# Fitting an antibody to a lysozyme inhibitor domain

How does an antibody grip a loop with few side chains to hold? This site on a C-type lysozyme inhibitor domain-containing protein from Rhizobiaceae presents a glycine-rich loop beside strands bearing aromatic and charged residues. A binder must deal with backbone, greasy surface and charge in one small area.

Target: MIRRLRVIAGLVAFAAPAMPAMAEDVPTAVYKCDGGSTFTVRFENDTAYVSFPDGKTYDLPVAISGDGFRYEADGVELRGRGEDATLTVPGTAPLVCRAEDAD

Starting antibody Fv: VH: EVQLVQSGAEVKKPGESLKISCKGSGYDFTEHWIGWVRQMPGKGLEWMGDIFPRDSDTYYSEKFKVQVTISADKSISTAYLQWSSLKASDTAMYYCARDGDSPYVGLVYWGQGTLVTVSS VL: DIVMTQTPLSLSVTPGQPASISCRSSQSLVAPIGKNVLHWYLQKPGQSPQLLIYEASKRFEGVPDRFSGSGSGTDFTLKISRVEAEDVGVYYCMQTAGSPHTFGQGTKVEIK

Predicted complex (target, then binder):
Amino acid sequence: MIRRLRVIAGLVAFAAPAMPAMAEDVPTAVYKCDGGSTFTVRFENDTAYVSFPDGKTYDLPVAISGDGFRYEADGVELRGRGEDATLTVPGTAPLVCRAEDAD
Amino acid sequence: EVQLVQSGAEVKKPGESLKISCKGSGYDFTEHWIGWVRQMPGKGLEWMGDIFPRDSDTYYSEKFKVQVTISADKSISTAYLQWSSLKASDTAMYYCARDGDSPYVGLVYWGQGTLVTVSS
Amino acid sequence: DIVMTQTPLSLSVTPGQPASISCRSSQSLVAPIGKNVLHWYLQKPGQSPQLLIYEASKRFEGVPDRFSGSGSGTDFTLKISRVEAEDVGVYYCMQTAGSPHTFGQGTKVEIK
Repeated sequence: MIRRLRVIAGLVAFAAPAMPAMAEDVPTAVYKCDGGSTFTVRFENDTAYVSFPDGKTYDLPVAISGDGFRYEADGVELRGRGEDATLTVPGTAPLVCRAEDAD
Repeated sequence: EVQLVQSGAEVKKPGESLKISCKGSGYDFTEHWIGWVRQMPGKGLEWMGDIFPRDSDTYYSEKFKVQVTISADKSISTAYLQWSSLKASDTAMYYCARDGDSPYVGLVYWGQGTLVTVSS
Repeated sequence: DIVMTQTPLSLSVTPGQPASISCRSSQSLVAPIGKNVLHWYLQKPGQSPQLLIYEASKRFEGVPDRFSGSGSGTDFTLKISRVEAEDVGVYYCMQTAGSPHTFGQGTKVEIK
């Protein structure tokens, strides 16, 4: 039988959006960068939550930008539009990246 | 008050170069995107590209990418659109426009336009 | 490029009557932050374009409340509840979700 009834599967019923609702309404992107680096971003509550595979994270509040997006704290900046993004961390070369399917 | 003031109308011949300007005032010029929009006579609006003056990060529509150069001089709060070799098909009105203050809200404040006429 | 398609391309409206303009995009305009990044502009005769609606439904400062926007994803509508003489001009939708940014073809609105 078809999976259109995924909804049957242990809905949340609400459950706190902590789990499944986040997946449905929380925009998430995986970026693959020149040089081979990769990171994941979750966009929630005017904040970009950047996560690297090695466990490093950055929580970047939204910054002024009327074209595309920009998130910035303490010299760390995530800026992008469409599928492109650049992550700048002080003391390192900027990471030039493209989104993969967020899946 | 945010204002964008563009350079005056130009009459040029094919093959000539041209650089038109857009001076921003009333805001922090370095923290907002400036976009360029073409409108050919009797036609609609076409986004050409934009620039973030703080670091000169620049995007182009593919159609215009090799046709024009977008630049900025933040010391005088001015953005530029330039051609190295004009064609008759470049005859159009060119607008500059500044983005808004919220993510993804582009092209909020517009210059008055610069009419460029290229004729042989 | 995201193609923006406006319908109709021309409207002739009796003053005081409603008008409705459709804009459809070839791709979803939901940005990574979860917003529909579709904007509406009016270009009055001889003038620069002016912003009316941003983020599909938000009215820009100073824009009369007879203008409203709606829609999501790929299908958007601008409505003018009662057209007035100063509403004459060409209306454009524009997306800023992708690069390059793109406009619809425009809808010319005239008074009968």

HC and LC mark the antibody's heavy and light chains, each numbered sequentially, and residues without a chain label belong to the target. Each design is compared with the baseline, the best design so far. Every structure, and every gain, loss or tie, is computed rather than measured.

## What does LC P32I do?

Prediction: It ranks better and becomes the baseline. The CDR-L1 proline only grazes target P27 and F43, whereas isoleucine rests against A29 and F69, probably a better fit for this hydrophobic patch. Elsewhere, HC E31 loses its salt bridge to R70.

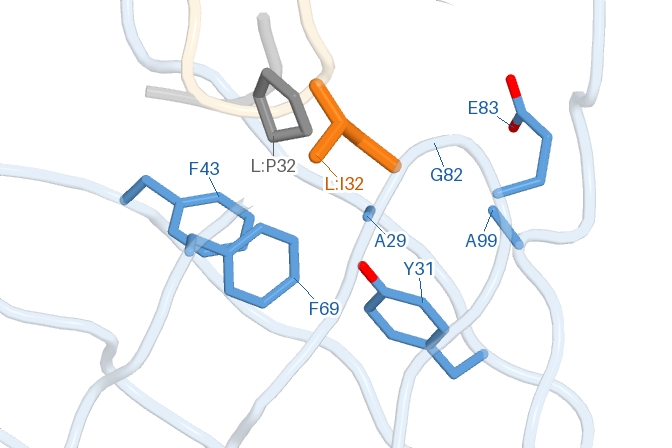
LC P32I near target A29, F43 and F69, with the old side chain gray, the new orange and target residues blue. The close-ups each come from a single predicted structure, whose polar contacts are dashed; the text goes by what most predictions agree on, which may be fewer bonds.

## How does HC D99R + Y104I fare?

Prediction: It ranks far worse. In the baseline's CDR-H3, the aspartate hydrogen-bonds to the target D67 backbone, and the tyrosine lies against G68 and F69. The variant cannot be placed reliably, so its contacts are unknown, and neither substitution can be blamed alone.

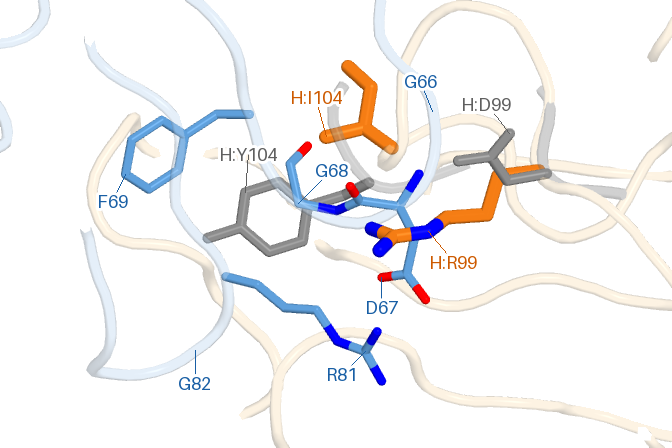
HC D99R + Y104I laid onto the earlier pose, near target D67, G68 and F69.

## What about HC S102R + G106A?

Prediction: The pair outperforms the baseline in silico and is carried forward. Arginine gives up serine's backbone hydrogen bond to target S65, while alanine meets D67 where glycine had no stable contact. Nearby, HC P103 reaches F69 and HC Y104 bonds to the G82 backbone. The HC E31 salt bridge returns, though hydrogen bonds to R81 and D84 disappear. CDR-H3 may sit more snugly, but the credit belongs to the pair.

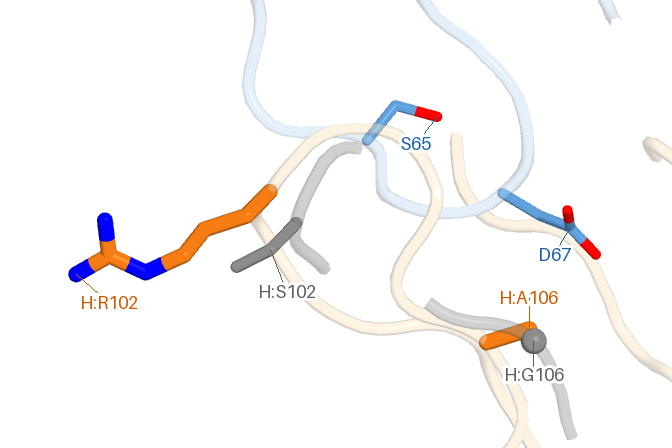
HC S102R + G106A with target S65 and D67.

## What happens with HC D101L?

Prediction: It ranks worse. Aspartate sits against target I64, but leucine only brushes it, and HC D99 loses its packing on D67. A hydrophobic neighbor apparently does not guarantee that a hydrophobic replacement fits.

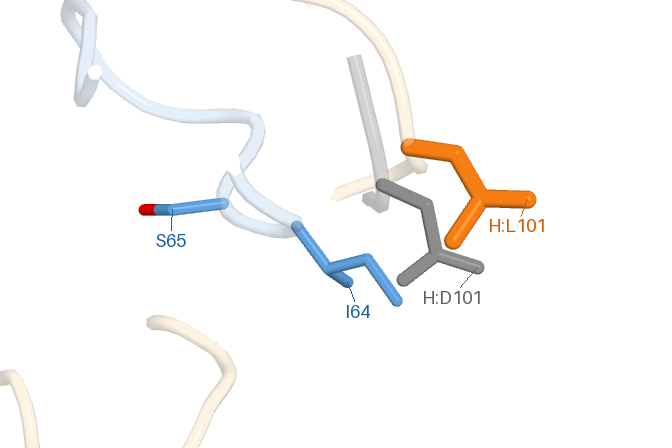
HC D101L beside target I64 and S65.

## How does HC F52Y compare?

Prediction: It is predicted to be harmless, and the baseline stays. Either CDR-H2 ring lies against target R79, so the extra hydroxyl seems to add little.

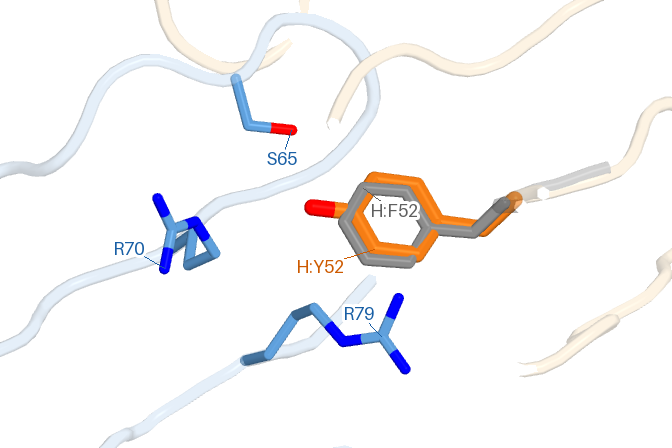
HC F52Y with target S65, R70 and R79.

## What does HC D99K do?

Prediction: The design is predicted to bind worse. Aspartate packs against target G66 and D67 and bonds to both backbones, while lysine keeps only the G66 bond. The pose shifts and HC W33 loses its hold on D67, suggesting that a long, positive side chain fits poorly despite the nearby acid.

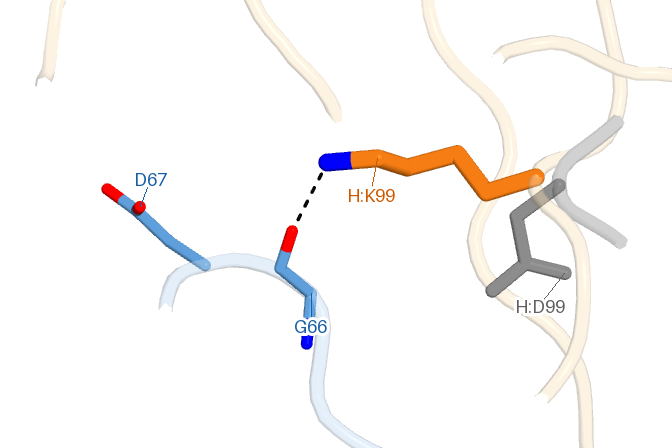
HC D99K near target G66 and D67, with the old binder laid onto the new pose.

## What about HC E31N?

Prediction: It ranks about the same and is not kept. This CDR-H1 position trades a salt bridge to target R70 for glancing contacts, which suggests that the bridge is dispensable.

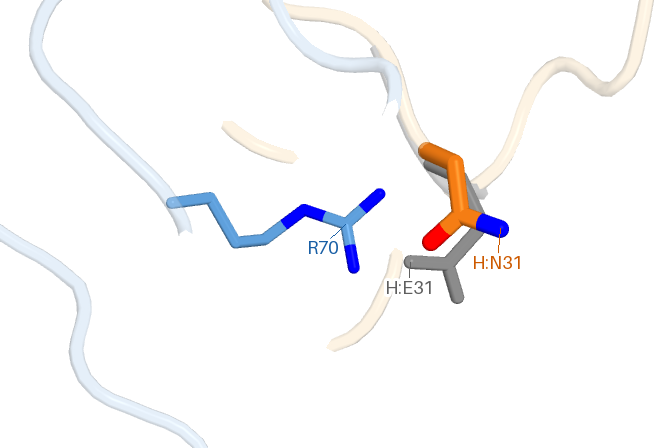
HC E31N beside target R70.

## How does HC Y104L fare?

Prediction: It underperforms in silico. Leucine preserves the backbone hydrogen bonds to target G66 and G68, but loses tyrosine's packing on F69 and its bond to the G82 backbone. The ring and hydroxyl probably supply reach that leucine lacks.

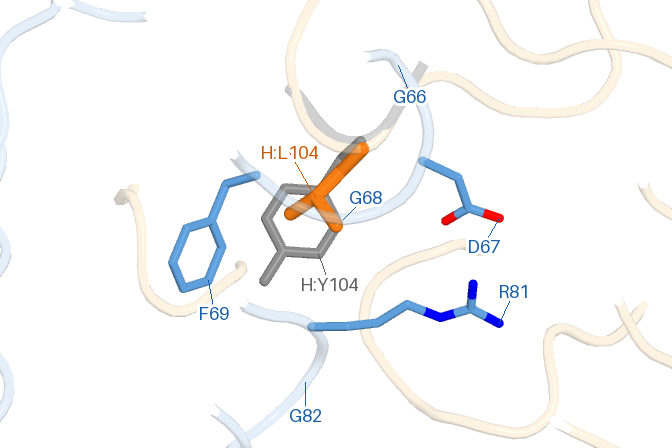
HC Y104L with target G66, G68, F69 and G82.

## What happens with HC A106K?

Prediction: The substitution is predicted to be harmful. Where alanine simply touches target D67, lysine forms a salt bridge and packs against G66. Other contacts appear, but HC W33 loses its bond to D67, and salt bridges to R70 and R81 break. Accommodating lysine may cost more than its charge earns.

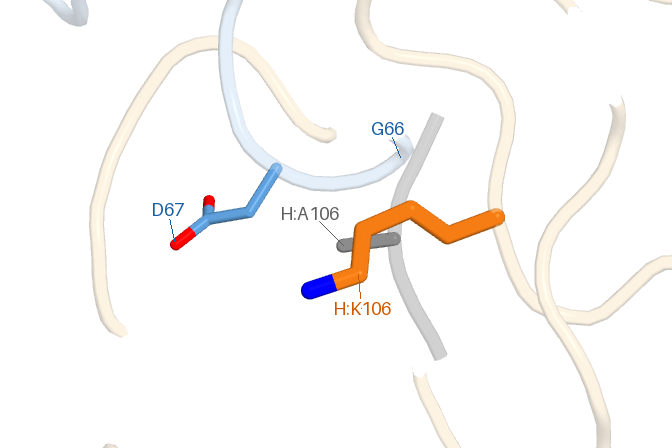
HC A106K beside target G66 and D67.

## How does HC Y59T compare?

Prediction: It ranks worse. Threonine replaces tyrosine's packing against target R81 with a hydrogen bond, and HC Y104 loses its bond to G82. A broad ring may suit arginine's flat end better than a small polar group does.

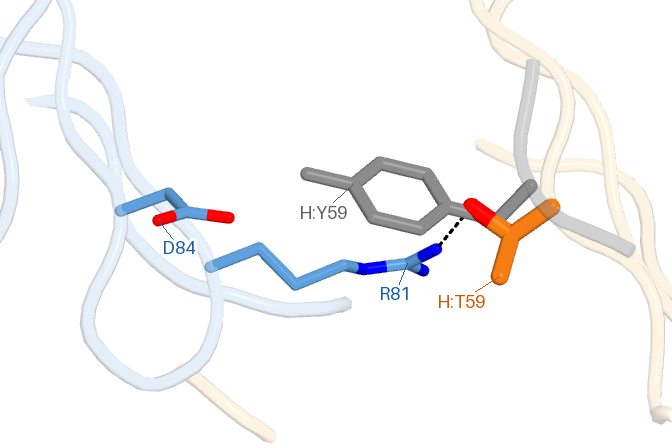
HC Y59T with target R81 and D84.

## What does HC E31T do?

Prediction: It is predicted to be helpful and joins the baseline. Threonine drops the salt bridge to target R70 and only skims I64. Elsewhere, HC W33 gains packing on G66, HC D50 packs against D67, and HC D101 bonds to the S65 backbone, while two loop hydrogen bonds and the R81 salt bridge go. Asparagine also removed the R70 bridge, without benefit, so the gain may come from this wider rearrangement.

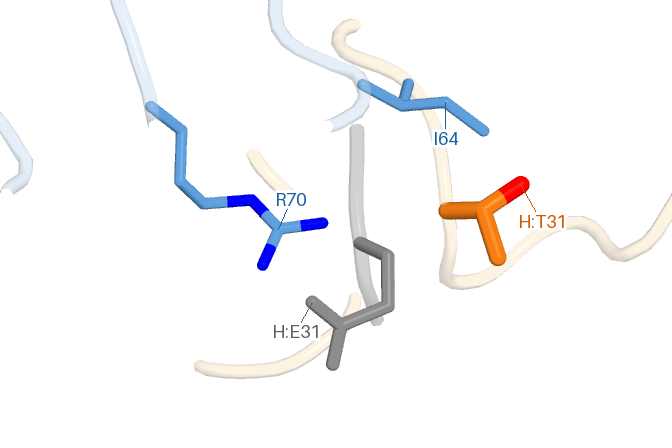
HC E31T near target I64 and R70.

## What about LC G34T?

Prediction: It ranks far worse. Glycine lightly touches target P27, threonine finds no lasting contact, and the three contacts just gained disappear. Local contacts do not explain so large a drop, though CDR-L1 may need a backbone shape that glycine allows.

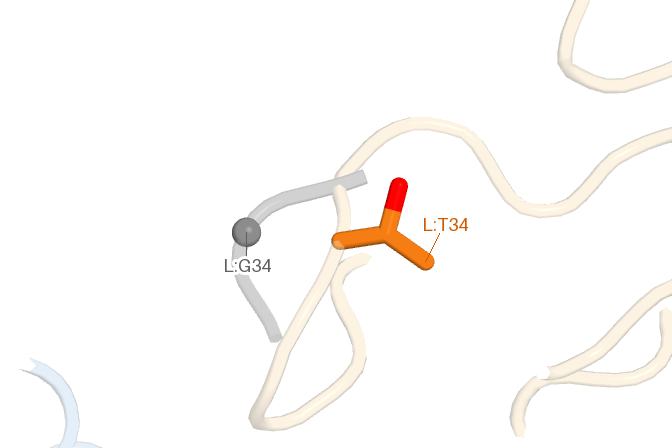
LC G34T with the old binder laid onto the new pose and no target residue close enough to draw.

## How does HC F52L fare?

Prediction: It ties with the baseline, which stays. Leucine loses most of phenylalanine's contact with target R79. Together with the tyrosine result, this suggests a tolerant position.

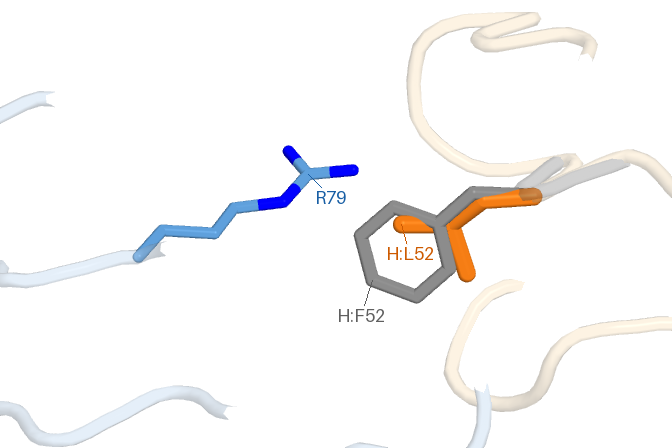
HC F52L beside target R79.

## What happens with HC Y104S?

Prediction: The design is predicted to bind far worse. Serine keeps the backbone bonds and adds a hydrogen bond to target G68, but gives up the G82 bond and packing on both G68 and F69. Hydrogen bonding alone seems unable to replace the ring.

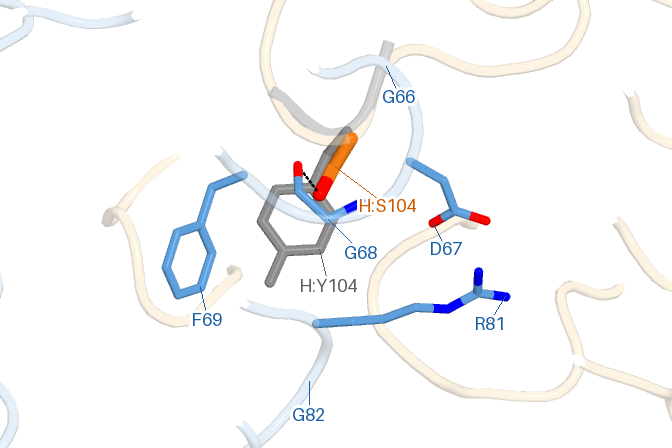
HC Y104S with target G66, G68, F69 and G82.

## How does HC D57A + G100A compare?

Prediction: The pair underperforms badly in silico. HC A57 cannot make aspartate's salt bridge to target R79. HC position 100 has only marginal contact before and after, but neighboring HC D101 loses its bond to S65. Lost charge, a disturbed CDR-H3 or both could be responsible.

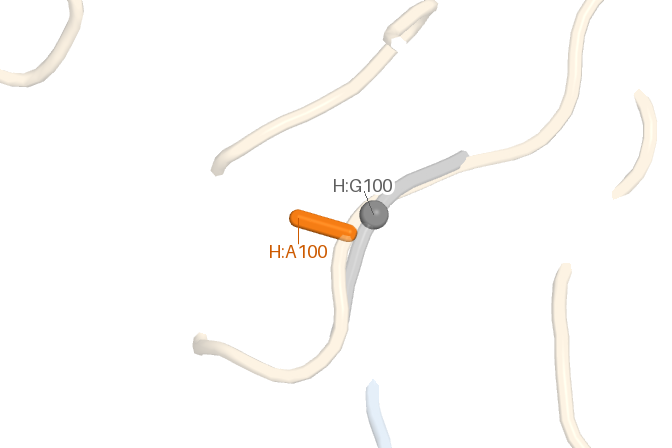
HC G100A, with no target residue close enough to draw.

## What does HC D101V do?

Prediction: It ranks far worse. The backbone bond to target S65 survives, so the direct contact offers no explanation, although contacts around G66, D67 and R81 reshuffle. Since leucine also ranks worse here, aspartate may support the loop's shape or its exposure to water.

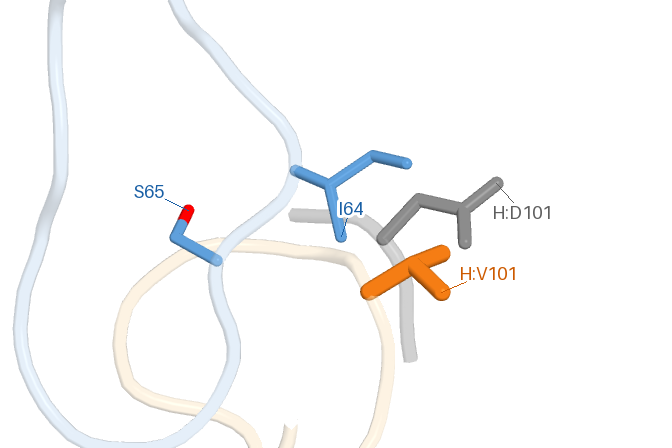
HC D101V beside target I64 and S65.

## What about HC R102K + LC I33Q?

Prediction: The pair ranks worse. Lysine gains a backbone bond to target G66, which arginine only grazes. Glutamine retains isoleucine's packing on F43 and F69 and adds a hydrogen bond to Y71. These gains do not explain the result. Placing a polar amide against aromatic rings may be costly, but neither substitution is tested alone.

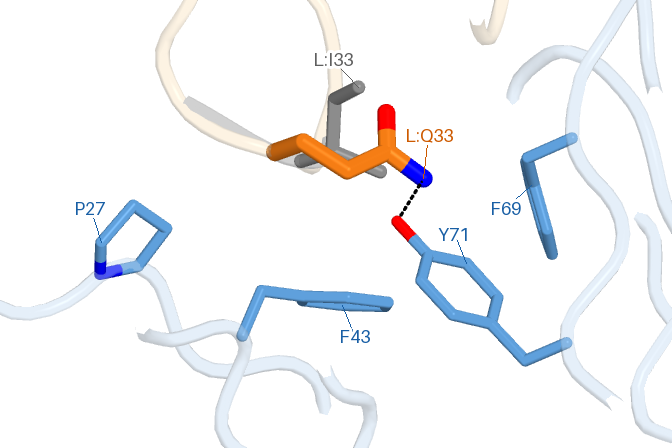
LC I33Q with target P27, F43, F69 and Y71.

## How does HC R54H + Y104N fare?

Prediction: The pair is predicted to be very harmful. Histidine loses arginine's salt bridge to target E77, along with its proximity to the like charges of R70 and R79. Asparagine keeps tyrosine's backbone bonds but loses F69 and G82. That echoes the other HC Y104 replacements, though the two effects cannot be separated.

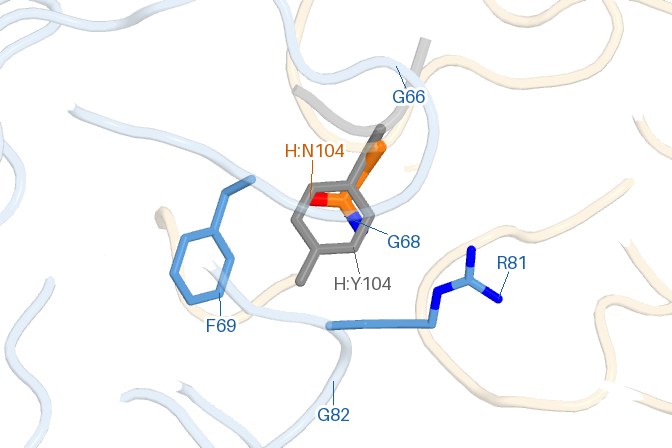
HC Y104N with target G66, G68, F69 and G82.

## The design with LC P32I + HC E31T + HC S102R + HC G106A

The best design overall carries these four substitutions. It ranks far better than the start, and its interface is modelled with confidence.

Final sequence: VH: EVQLVQSGAEVKKPGESLKISCKGSGYDFTTHWIGWVRQMPGKGLEWMGDIFPRDSDTYYSEKFKVQVTISADKSISTAYLQWSSLKASDTAMYYCARDGDRPYVALVYWGQGTLVTVSS VL: DIVMTQTPLSLSVTPGQPASISCRSSQSLVAIIGKNVLHWYLQKPGQSPQLLIYEASKRFEGVPDRFSGSGSGTDFTLKISRVEAEDVGVYYCMQTAGSPHTFGQGTKVEIK

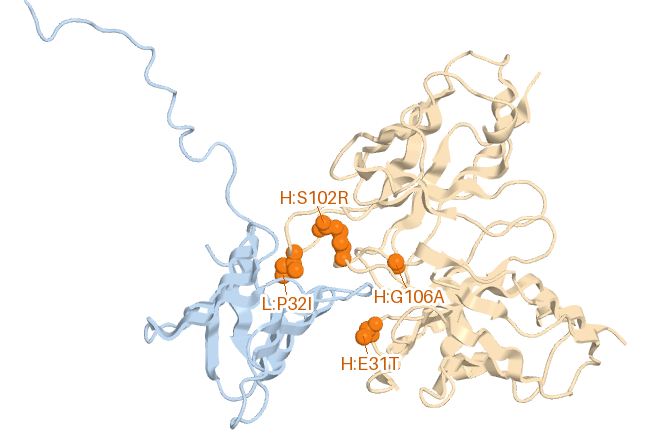
The whole final complex, with the target pale blue, the binder pale orange and side chains that differ from the start as orange spheres.

## What does this target want from a binder?

The predictions favor a CDR-H3 that pairs backbone with backbone at target S65, G66 and G68. Tyrosine at HC 104 has the clearest support, reaching both F69 and G82. Aspartate is preferred at HC 99 and HC 101, and a small alanine at HC 106 does well in combination with HC R102.

Around that core, the predictions favor hydrophobic side chains at LC 32 and, less certainly, LC 33, covering target A29, F43 and F69. They also favor an aromatic ring at HC 59 against R81. HC D55 and HC D57 pair with R79, and HC R54 with E77, though their individual worth is untested. Threonine is the best residue tried at HC 31, while HC 52 tolerates tyrosine or leucine.

The changes to avoid, by these estimates, are long positive side chains at HC 99 or HC 106, aliphatic ones at HC 101, threonine in place of LC G34, and trading the rings of HC Y59 or HC Y104 for an extra hydrogen bond.